Student: The target is the cyclophilin-like domain-containing protein from Holdemania filiformis: MRIQIESETVTILCELNDSQAAADLVVQLPLTIEVENFSTNEKTFYPPEKLDISDAQLANAEKGTLAYYSPWADVVLFYDHFGQGSQLYELGQVIDGIDEIEALSGTITITVSE

The starting minibinder is: NEEAEAEAIASDIAERLVKSIINEYGIDEELVEDIYEYYVEITKENMNTLSPQQLYALVKAAVLEYVAEKLQ

Structure prediction before any mutation:
């Protein structure tokens, strides 16, 4: 399953894994929401409904990792290294636009991409 | 119980905060790990009232202050 994350100037394509968390994100799309920056390596947004992480794998996050952090219920798009951490679950990977992630800002749209 | 759950949540959030801060500044984890319980306490006291970005800034100040004291 592929999703597209867009701002006015940036388009990013992600391939999602087969986890229930990834499926729970897809059923909430399309979304129009704010993206926020966190630290120096993350773009984050908050899906309206929590994702089920019961079958999800812990992420080992690098540039281009899409993850879910259950304590804050945010979806995280990494534009630099993070590594492993408790409660950080992999949702997928960026397959196009990886060098554009850091430029994401403001209102974004998230849609299913065929 | 509720206190144990809050402690566990604070510990998880503090881990993300500290890892992100040391990555940002190129700090060795070993330099700051000996007062990790202090970062967890700050996190627990503030995690329900501060945004993630505000909490990050608060814990960062504590981490950088400790590093400065330890190196001097």
């Amino acid at each position: 399953m592929r999703i597209q994350i867009e701002s006015e100037t940036v388009t990013i394509l992600c391939e999602l894994n087969d986890s229930q968390a990834a499926a729970d994100l897809v059923v909430q799309l399309p979304l129009t929401i704010e993206v926020e920056n966190f630290s120096t390596n993350e773009k984050t947004f908050y899906p309206p409904e929590k994702l089920d992480i019961s079958d999800a794998q812990l992420a080992n996050a690098e540039k281009g990792t899409l993850a879910y952090y259950s304590p804050w219920a945010d979806v995280v798009l990494f534009y630099d290294h993070f590594g492993q951490g408790s409660q950080l679950y992999e949702l997928g990977q960026v397959i196009d636009g990886i060098d554009e992630i850091e430029a994401l800002s403001g209102t974004i749209t998230i849609t299913v991409s065929e | 119980n509720e206190e144990a759950e809050a402690e566990a949540i604070a510990s998880d959030i503090a881990e993300r905060l500290v890892k992100s801060i040391i990555n940002e500044y190129g700090i060795d984890e070993e330099l700051v790990e000996d007062i990790y319980e202090y970062y967890v306490e700050i996190t627990k006291e503030n995690m329900n009232t501060l945004s993630p970005q505000q909490l990050y800034a608060l814990v960062k100040a504590a981490v950088l202050e400790y590093v400065a004291e330890k190196l001097q």

Tutor: Every structure and outcome here comes from computational models, with nothing measured.

Student: In the first round, how would you describe the predicted impact of changing the binder's leucine 17 to glutamate and glutamate 24 to asparagine?

Tutor: Strongly negative, most likely. In the parent, our best design so far, these first-helix residues both meet the target: Leu17 rests against its Phe38 and Trp72, and Glu24 against its Thr40. The variant cannot be placed reliably. A charge beside aromatic rings may be costly, but either substitution could be responsible.

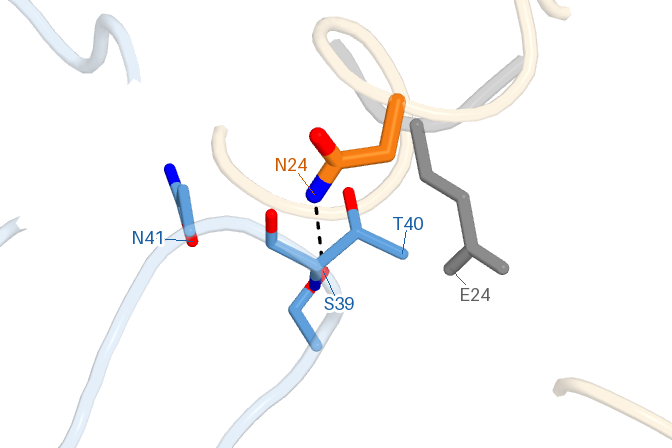
Glutamate 24 to asparagine near target Ser39, Thr40 and Asn41, with the old side chain gray, the new one orange and target residues blue. Dashes in these pictures mark polar contacts in a single prediction; the text goes by what most predictions agree on, which may be fewer bonds.

Student: So if I change glutamate 15 to arginine, does predicted binding go down?

Tutor: No, it holds steady. Glu15, on the first helix, touches target Gly85 and hydrogen-bonds to Ser86, while arginine finds no lasting partner. Those contacts seem dispensable, and the parent stays.

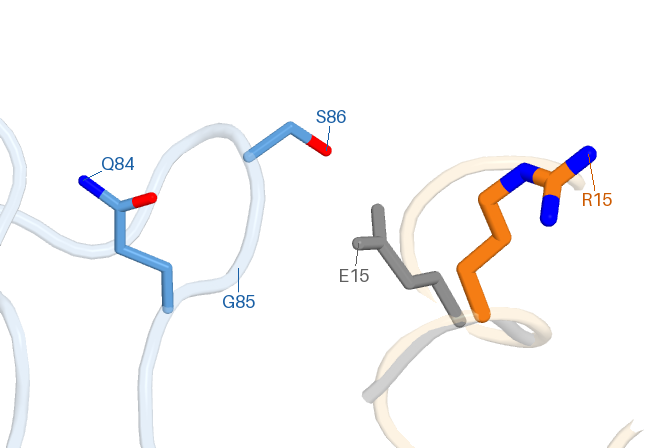
Glutamate 15 to arginine, with target Gln84, Gly85 and Ser86.

Student: Where does glutamate 24 to aspartate, with proline 52 to isoleucine, land relative to the parent?

Tutor: On par, by prediction. Asp24 keeps the negative charge and hydrogen-bonds to target Ser39 and Thr40. On the third helix, Ile52 leans on target Phe38 and Trp72 as proline does. Losses elsewhere, including the salt bridge from binder Arg16 to target Asp74, may offset the new bonds. Neither substitution is kept.

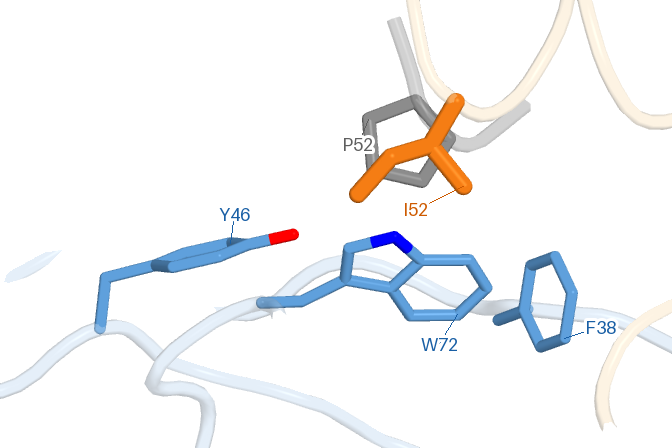
Proline 52 to isoleucine, with target Phe38, Tyr46 and Trp72.

Student: Which direction does predicted affinity move with lysine 19 to methionine and proline 52 to phenylalanine?

Tutor: Sharply downward. The parent's Lys19, on the first helix, lies against target Phe82 and hydrogen-bonds to the Gln84 backbone. Methionine cannot make that side-chain bond, and phenylalanine may be too bulky for proline's place beside target Phe38 and Trp72. With no dependable model of the complex, both explanations remain guesses.

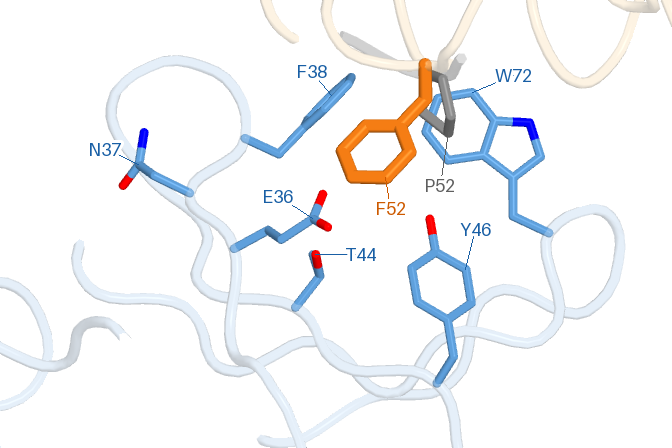
Proline 52 to phenylalanine, with target residues including Phe38, Tyr46 and Trp72.

Student: True or false: the glutamate 24 to lysine variant is predicted to bind less tightly than the parent.

Tutor: True, far less tightly. Glu24 sits against target Thr40, and with lysine no convincing bound arrangement emerges. Since aspartate is tolerated and the asparagine variant also fares badly, this spot may prefer a negative charge, though that contact alone doesn't explain why.

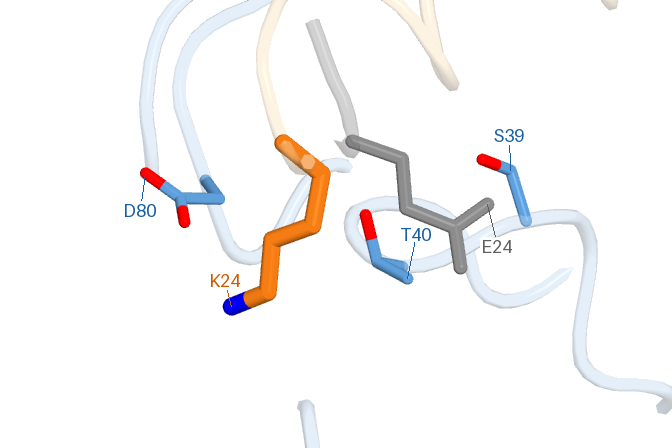
Glutamate 24 to lysine, with target Ser39, Thr40 and Asp80.

Student: What is the expected impact of aspartate 12 to glycine together with glutamine 53 to phenylalanine?

Tutor: Very negative, most likely. Gly12 retains the backbone hydrogen bond to target Tyr69 but loses aspartate's bond to Ser86 and contact with Gln87. Phe53 gives up glutamine's hydrogen bonds to target Glu36 and the Asn37 backbone, gaining nothing steady. Both the first and third helices lose polar contacts, so I can't divide the blame.

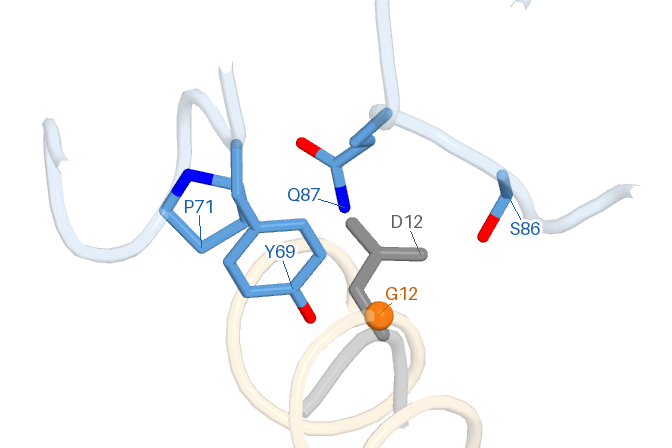
Aspartate 12 to glycine, with target Tyr69, Pro71, Ser86 and Gln87.

Student: If I introduce aspartate 12 to asparagine and leucine 17 to valine, does modelled binding go down?

Tutor: Yes, it drops. Asn12 keeps only the backbone bond to target Tyr69, and Val17 hardly reaches target Phe38 and Trp72. Valine is shorter than leucine and less suited to a helix, but the loss could come from either position.

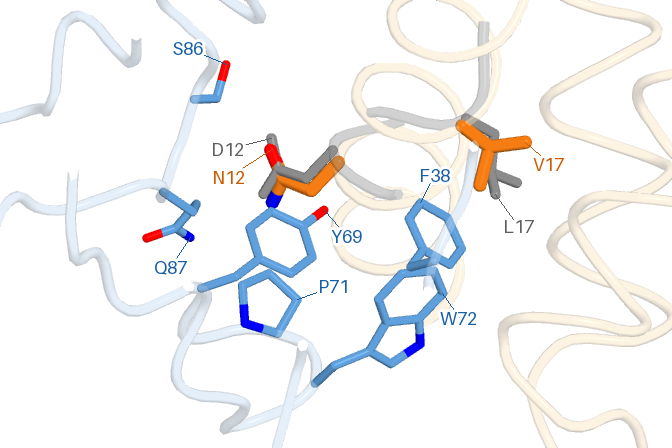
Aspartate 12 to asparagine and leucine 17 to valine, with target residues including Phe38, Tyr69, Trp72 and Ser86.

Student: Where do the predictions put asparagine 23 to threonine relative to the parent?

Tutor: Below it. Asn23, on the first helix, only grazes target His81 and Phe82, and threonine makes no stable contact. Binder Leu17 also slips off target Phe38, which might reflect a shift of the helix. The starting design remains the parent.

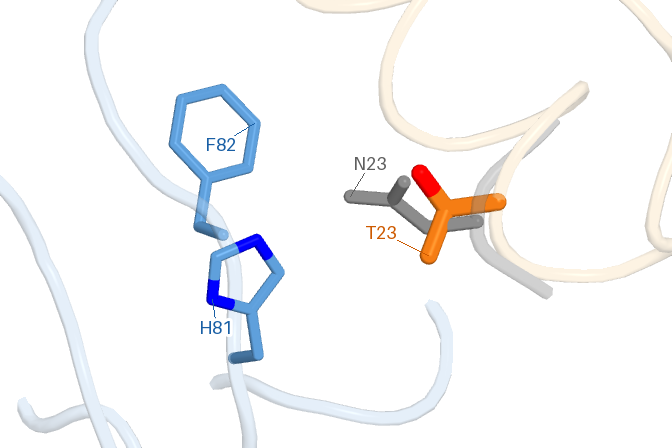
Asparagine 23 to threonine, with target His81 and Phe82.

Student: Which way does computed affinity move with asparagine 23 to isoleucine and tyrosine 56 to phenylalanine?

Tutor: Upward. Ile23 settles against target Phe82, plausibly offering the ring more nonpolar surface than asparagine or threonine can. On the third helix, Phe56 still covers target Phe38 and Ser39, without tyrosine's hydrogen bond to Ser39. The gain comes even though binder Arg16 and Leu17 lose touch with Phe38, and Asp12 loses its bond to Ser86. The pair shares the credit, and both enter the new parent.

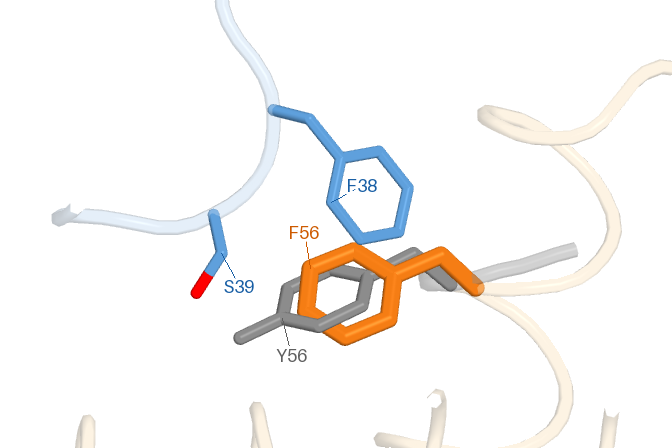
Tyrosine 56 to phenylalanine, with target Phe38 and Ser39.

Student: True or false: proline 52 to tyrosine is expected to bind less tightly than this parent.

Tutor: True, it is predicted to be weaker. Pro52 here touches just target Trp72, whereas tyrosine also meets Phe38 and Tyr46 and hydrogen-bonds to Glu36, Thr44 and Tyr46. The added contacts don't account for a drop. Given the phenylalanine and isoleucine variants, I suspect a large ring fits poorly here. Proline stays.

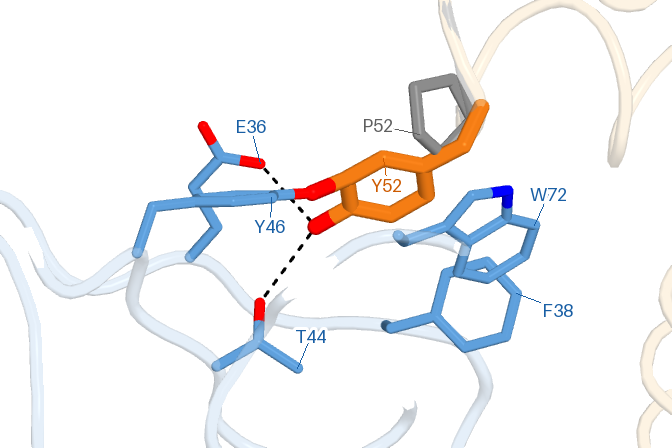
Proline 52 to tyrosine, with target Glu36, Phe38, Thr44, Tyr46 and Trp72.

Student: How would you describe the predicted impact of glutamate 15 to glycine?

Tutor: Negligible, most likely. The hydrogen bonds from Glu15 to target Ser86 disappear, while binder Asp12 picks up bonds to Ser86 and Tyr69, perhaps compensating. As with arginine, the glutamate looks replaceable, but the parent is unchanged.

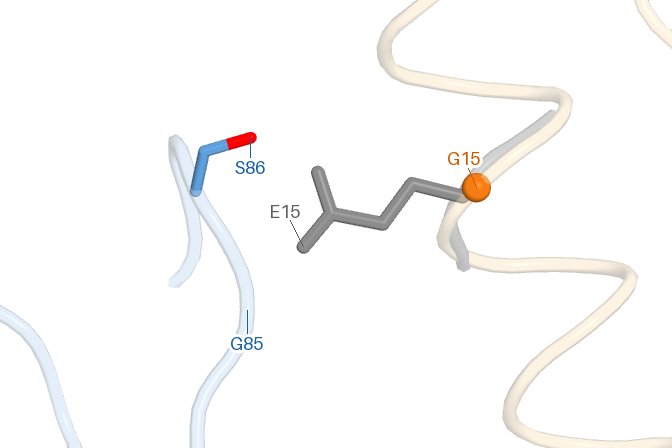
Glutamate 15 to glycine, with target Gly85 and Ser86.

Student: So if I change lysine 19 to isoleucine, does predicted binding fall?

Tutor: No, it stays level. In this parent, Lys19 touches target Phe82 and Gly83 and hydrogen-bonds to the Phe82 backbone. Isoleucine keeps only the contact with Phe82, so nonpolar surface may suffice. That casts suspicion on Phe52 in the earlier methionine pairing, without proving anything. Lysine stays.

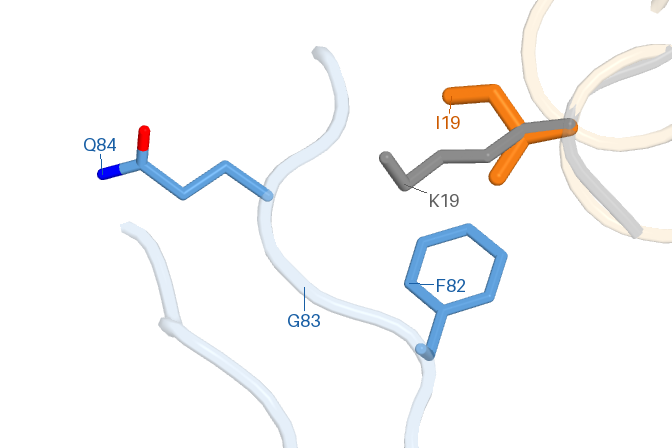
Lysine 19 to isoleucine, with target Phe82, Gly83 and Gln84.

Student: Where does isoleucine 13 to glutamate land relative to the parent?

Tutor: About even, in the predictions. Ile13, on the first helix, lies against target Pro71 and Trp72. Glutamate leaves Pro71 but stays on Trp72 and hydrogen-bonds to it, apparently a fair trade. It is not carried forward.

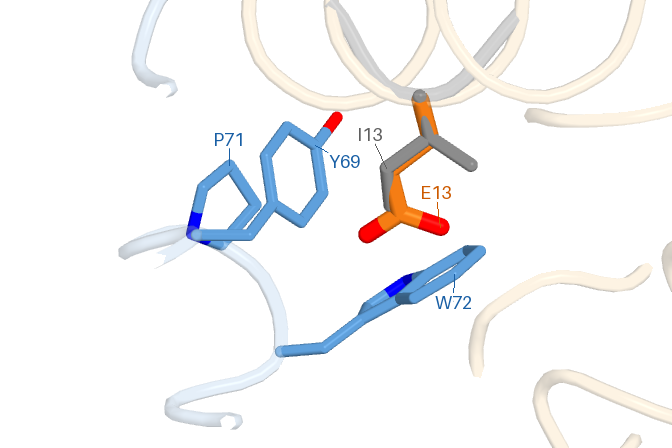
Isoleucine 13 to glutamate, with target Tyr69, Pro71 and Trp72.

Student: Which direction does predicted affinity take with arginine 16 to tyrosine?

Tutor: Upward. Arg16, midway along the first helix, forms salt bridges with target Glu42 and Asp74 and lies against Tyr69 and Trp72. Tyrosine keeps those aromatic neighbours, adds target Phe38, Phe82 and Leu88, and hydrogen-bonds to Glu42. Filling this largely aromatic pocket with a ring, while still giving Glu42 a partner, seems worth more than the salt bridges. Tyr16 joins the parent.

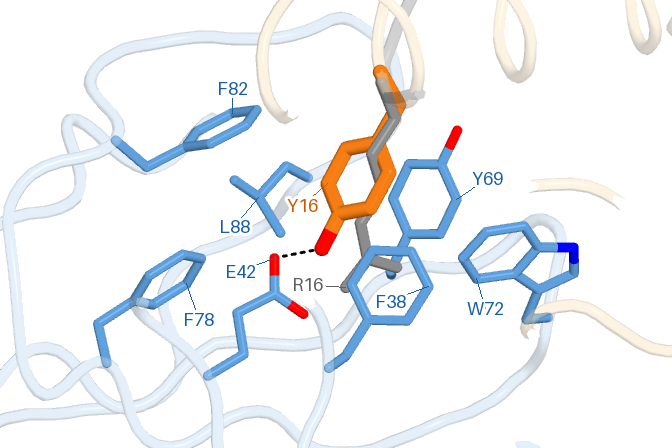
Arginine 16 to tyrosine, with target Phe38, Glu42, Tyr69, Trp72, Phe78, Phe82 and Leu88.

Student: True or false: the aspartate 12 to threonine variant binds less tightly than the updated parent, by prediction.

Tutor: False; predicted binding is roughly equal. Threonine preserves the backbone bond to target Tyr69 and the contacts with Ser86 and Gln87, which the glycine and asparagine variants lack. Those contacts may matter more than the charge. Aspartate stays.

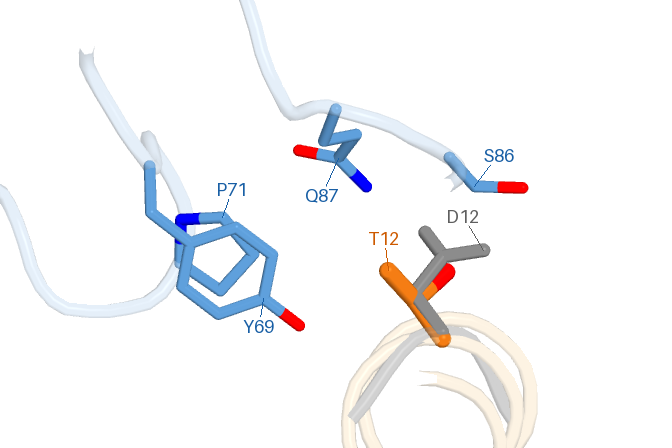
Aspartate 12 to threonine, with target Tyr69, Pro71, Ser86 and Gln87.

Student: What impact is expected from alanine 62 to glycine?

Tutor: Negligible, most likely. Neither residue at this third-helix position makes lasting contact with the target. Binder Tyr16 gains some contact with target Glu42, to no evident benefit, and the parent stands.

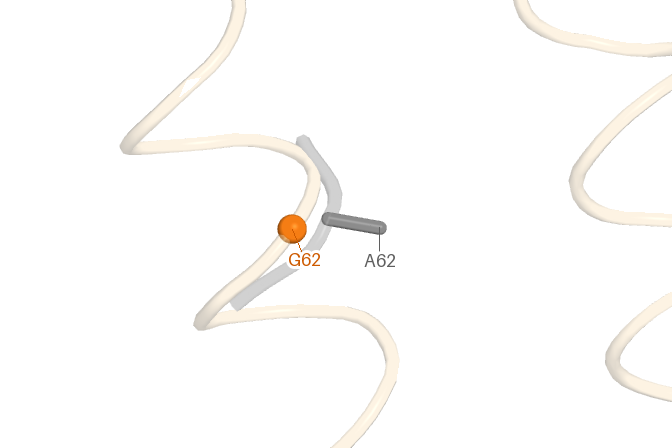
Alanine 62 to glycine, with no target residue near enough to draw.

Student: Which design comes out best overall?

Tutor: The one combining arginine 16 to tyrosine, asparagine 23 to isoleucine and tyrosine 56 to phenylalanine. It has a confidently modelled interface and is predicted to bind far better than the start. Its sequence is: NEEAEAEAIASDIAEYLVKSIIIEYGIDEELVEDIYEYYVEITKENMNTLSPQQLFALVKAAVLEYVAEKLQ

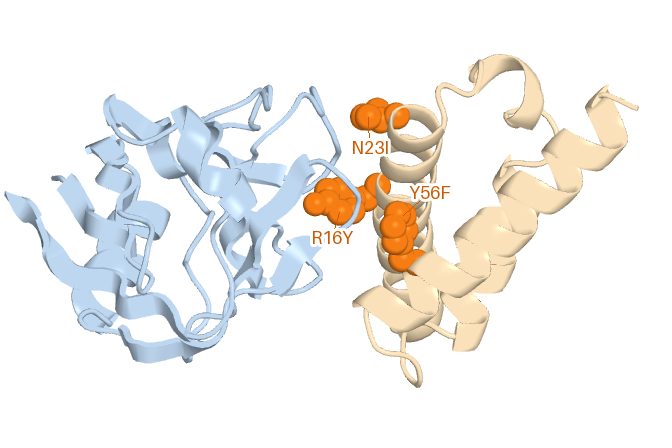
The whole final complex, with the target pale blue, the binder pale orange and side chains that differ from the start as orange spheres.

Student: What does this target want from a binder?

Tutor: The predictions favor nonpolar side chains against its aromatic surface, supported by polar contacts. The clearest preference is tyrosine at binder position 16, among target Phe38, Tyr69, Trp72, Phe82 and Leu88, with a hydrogen bond to Glu42. Ile23 on target Phe82 and Phe56 on target Phe38 are favored as a pair.

Around them, the models support a compact residue at 52 and an acidic one at 24. Leu17 and Gln53 look worth keeping, though neither is changed alone. Position 12 takes aspartate or threonine, touching target Ser86 and Gln87, while 13, 15, 19 and 62 tolerate the single substitutions tried. The predictions argue against lysine at 24, threonine at 23 and large aromatic rings at 52, even a ring that adds contacts.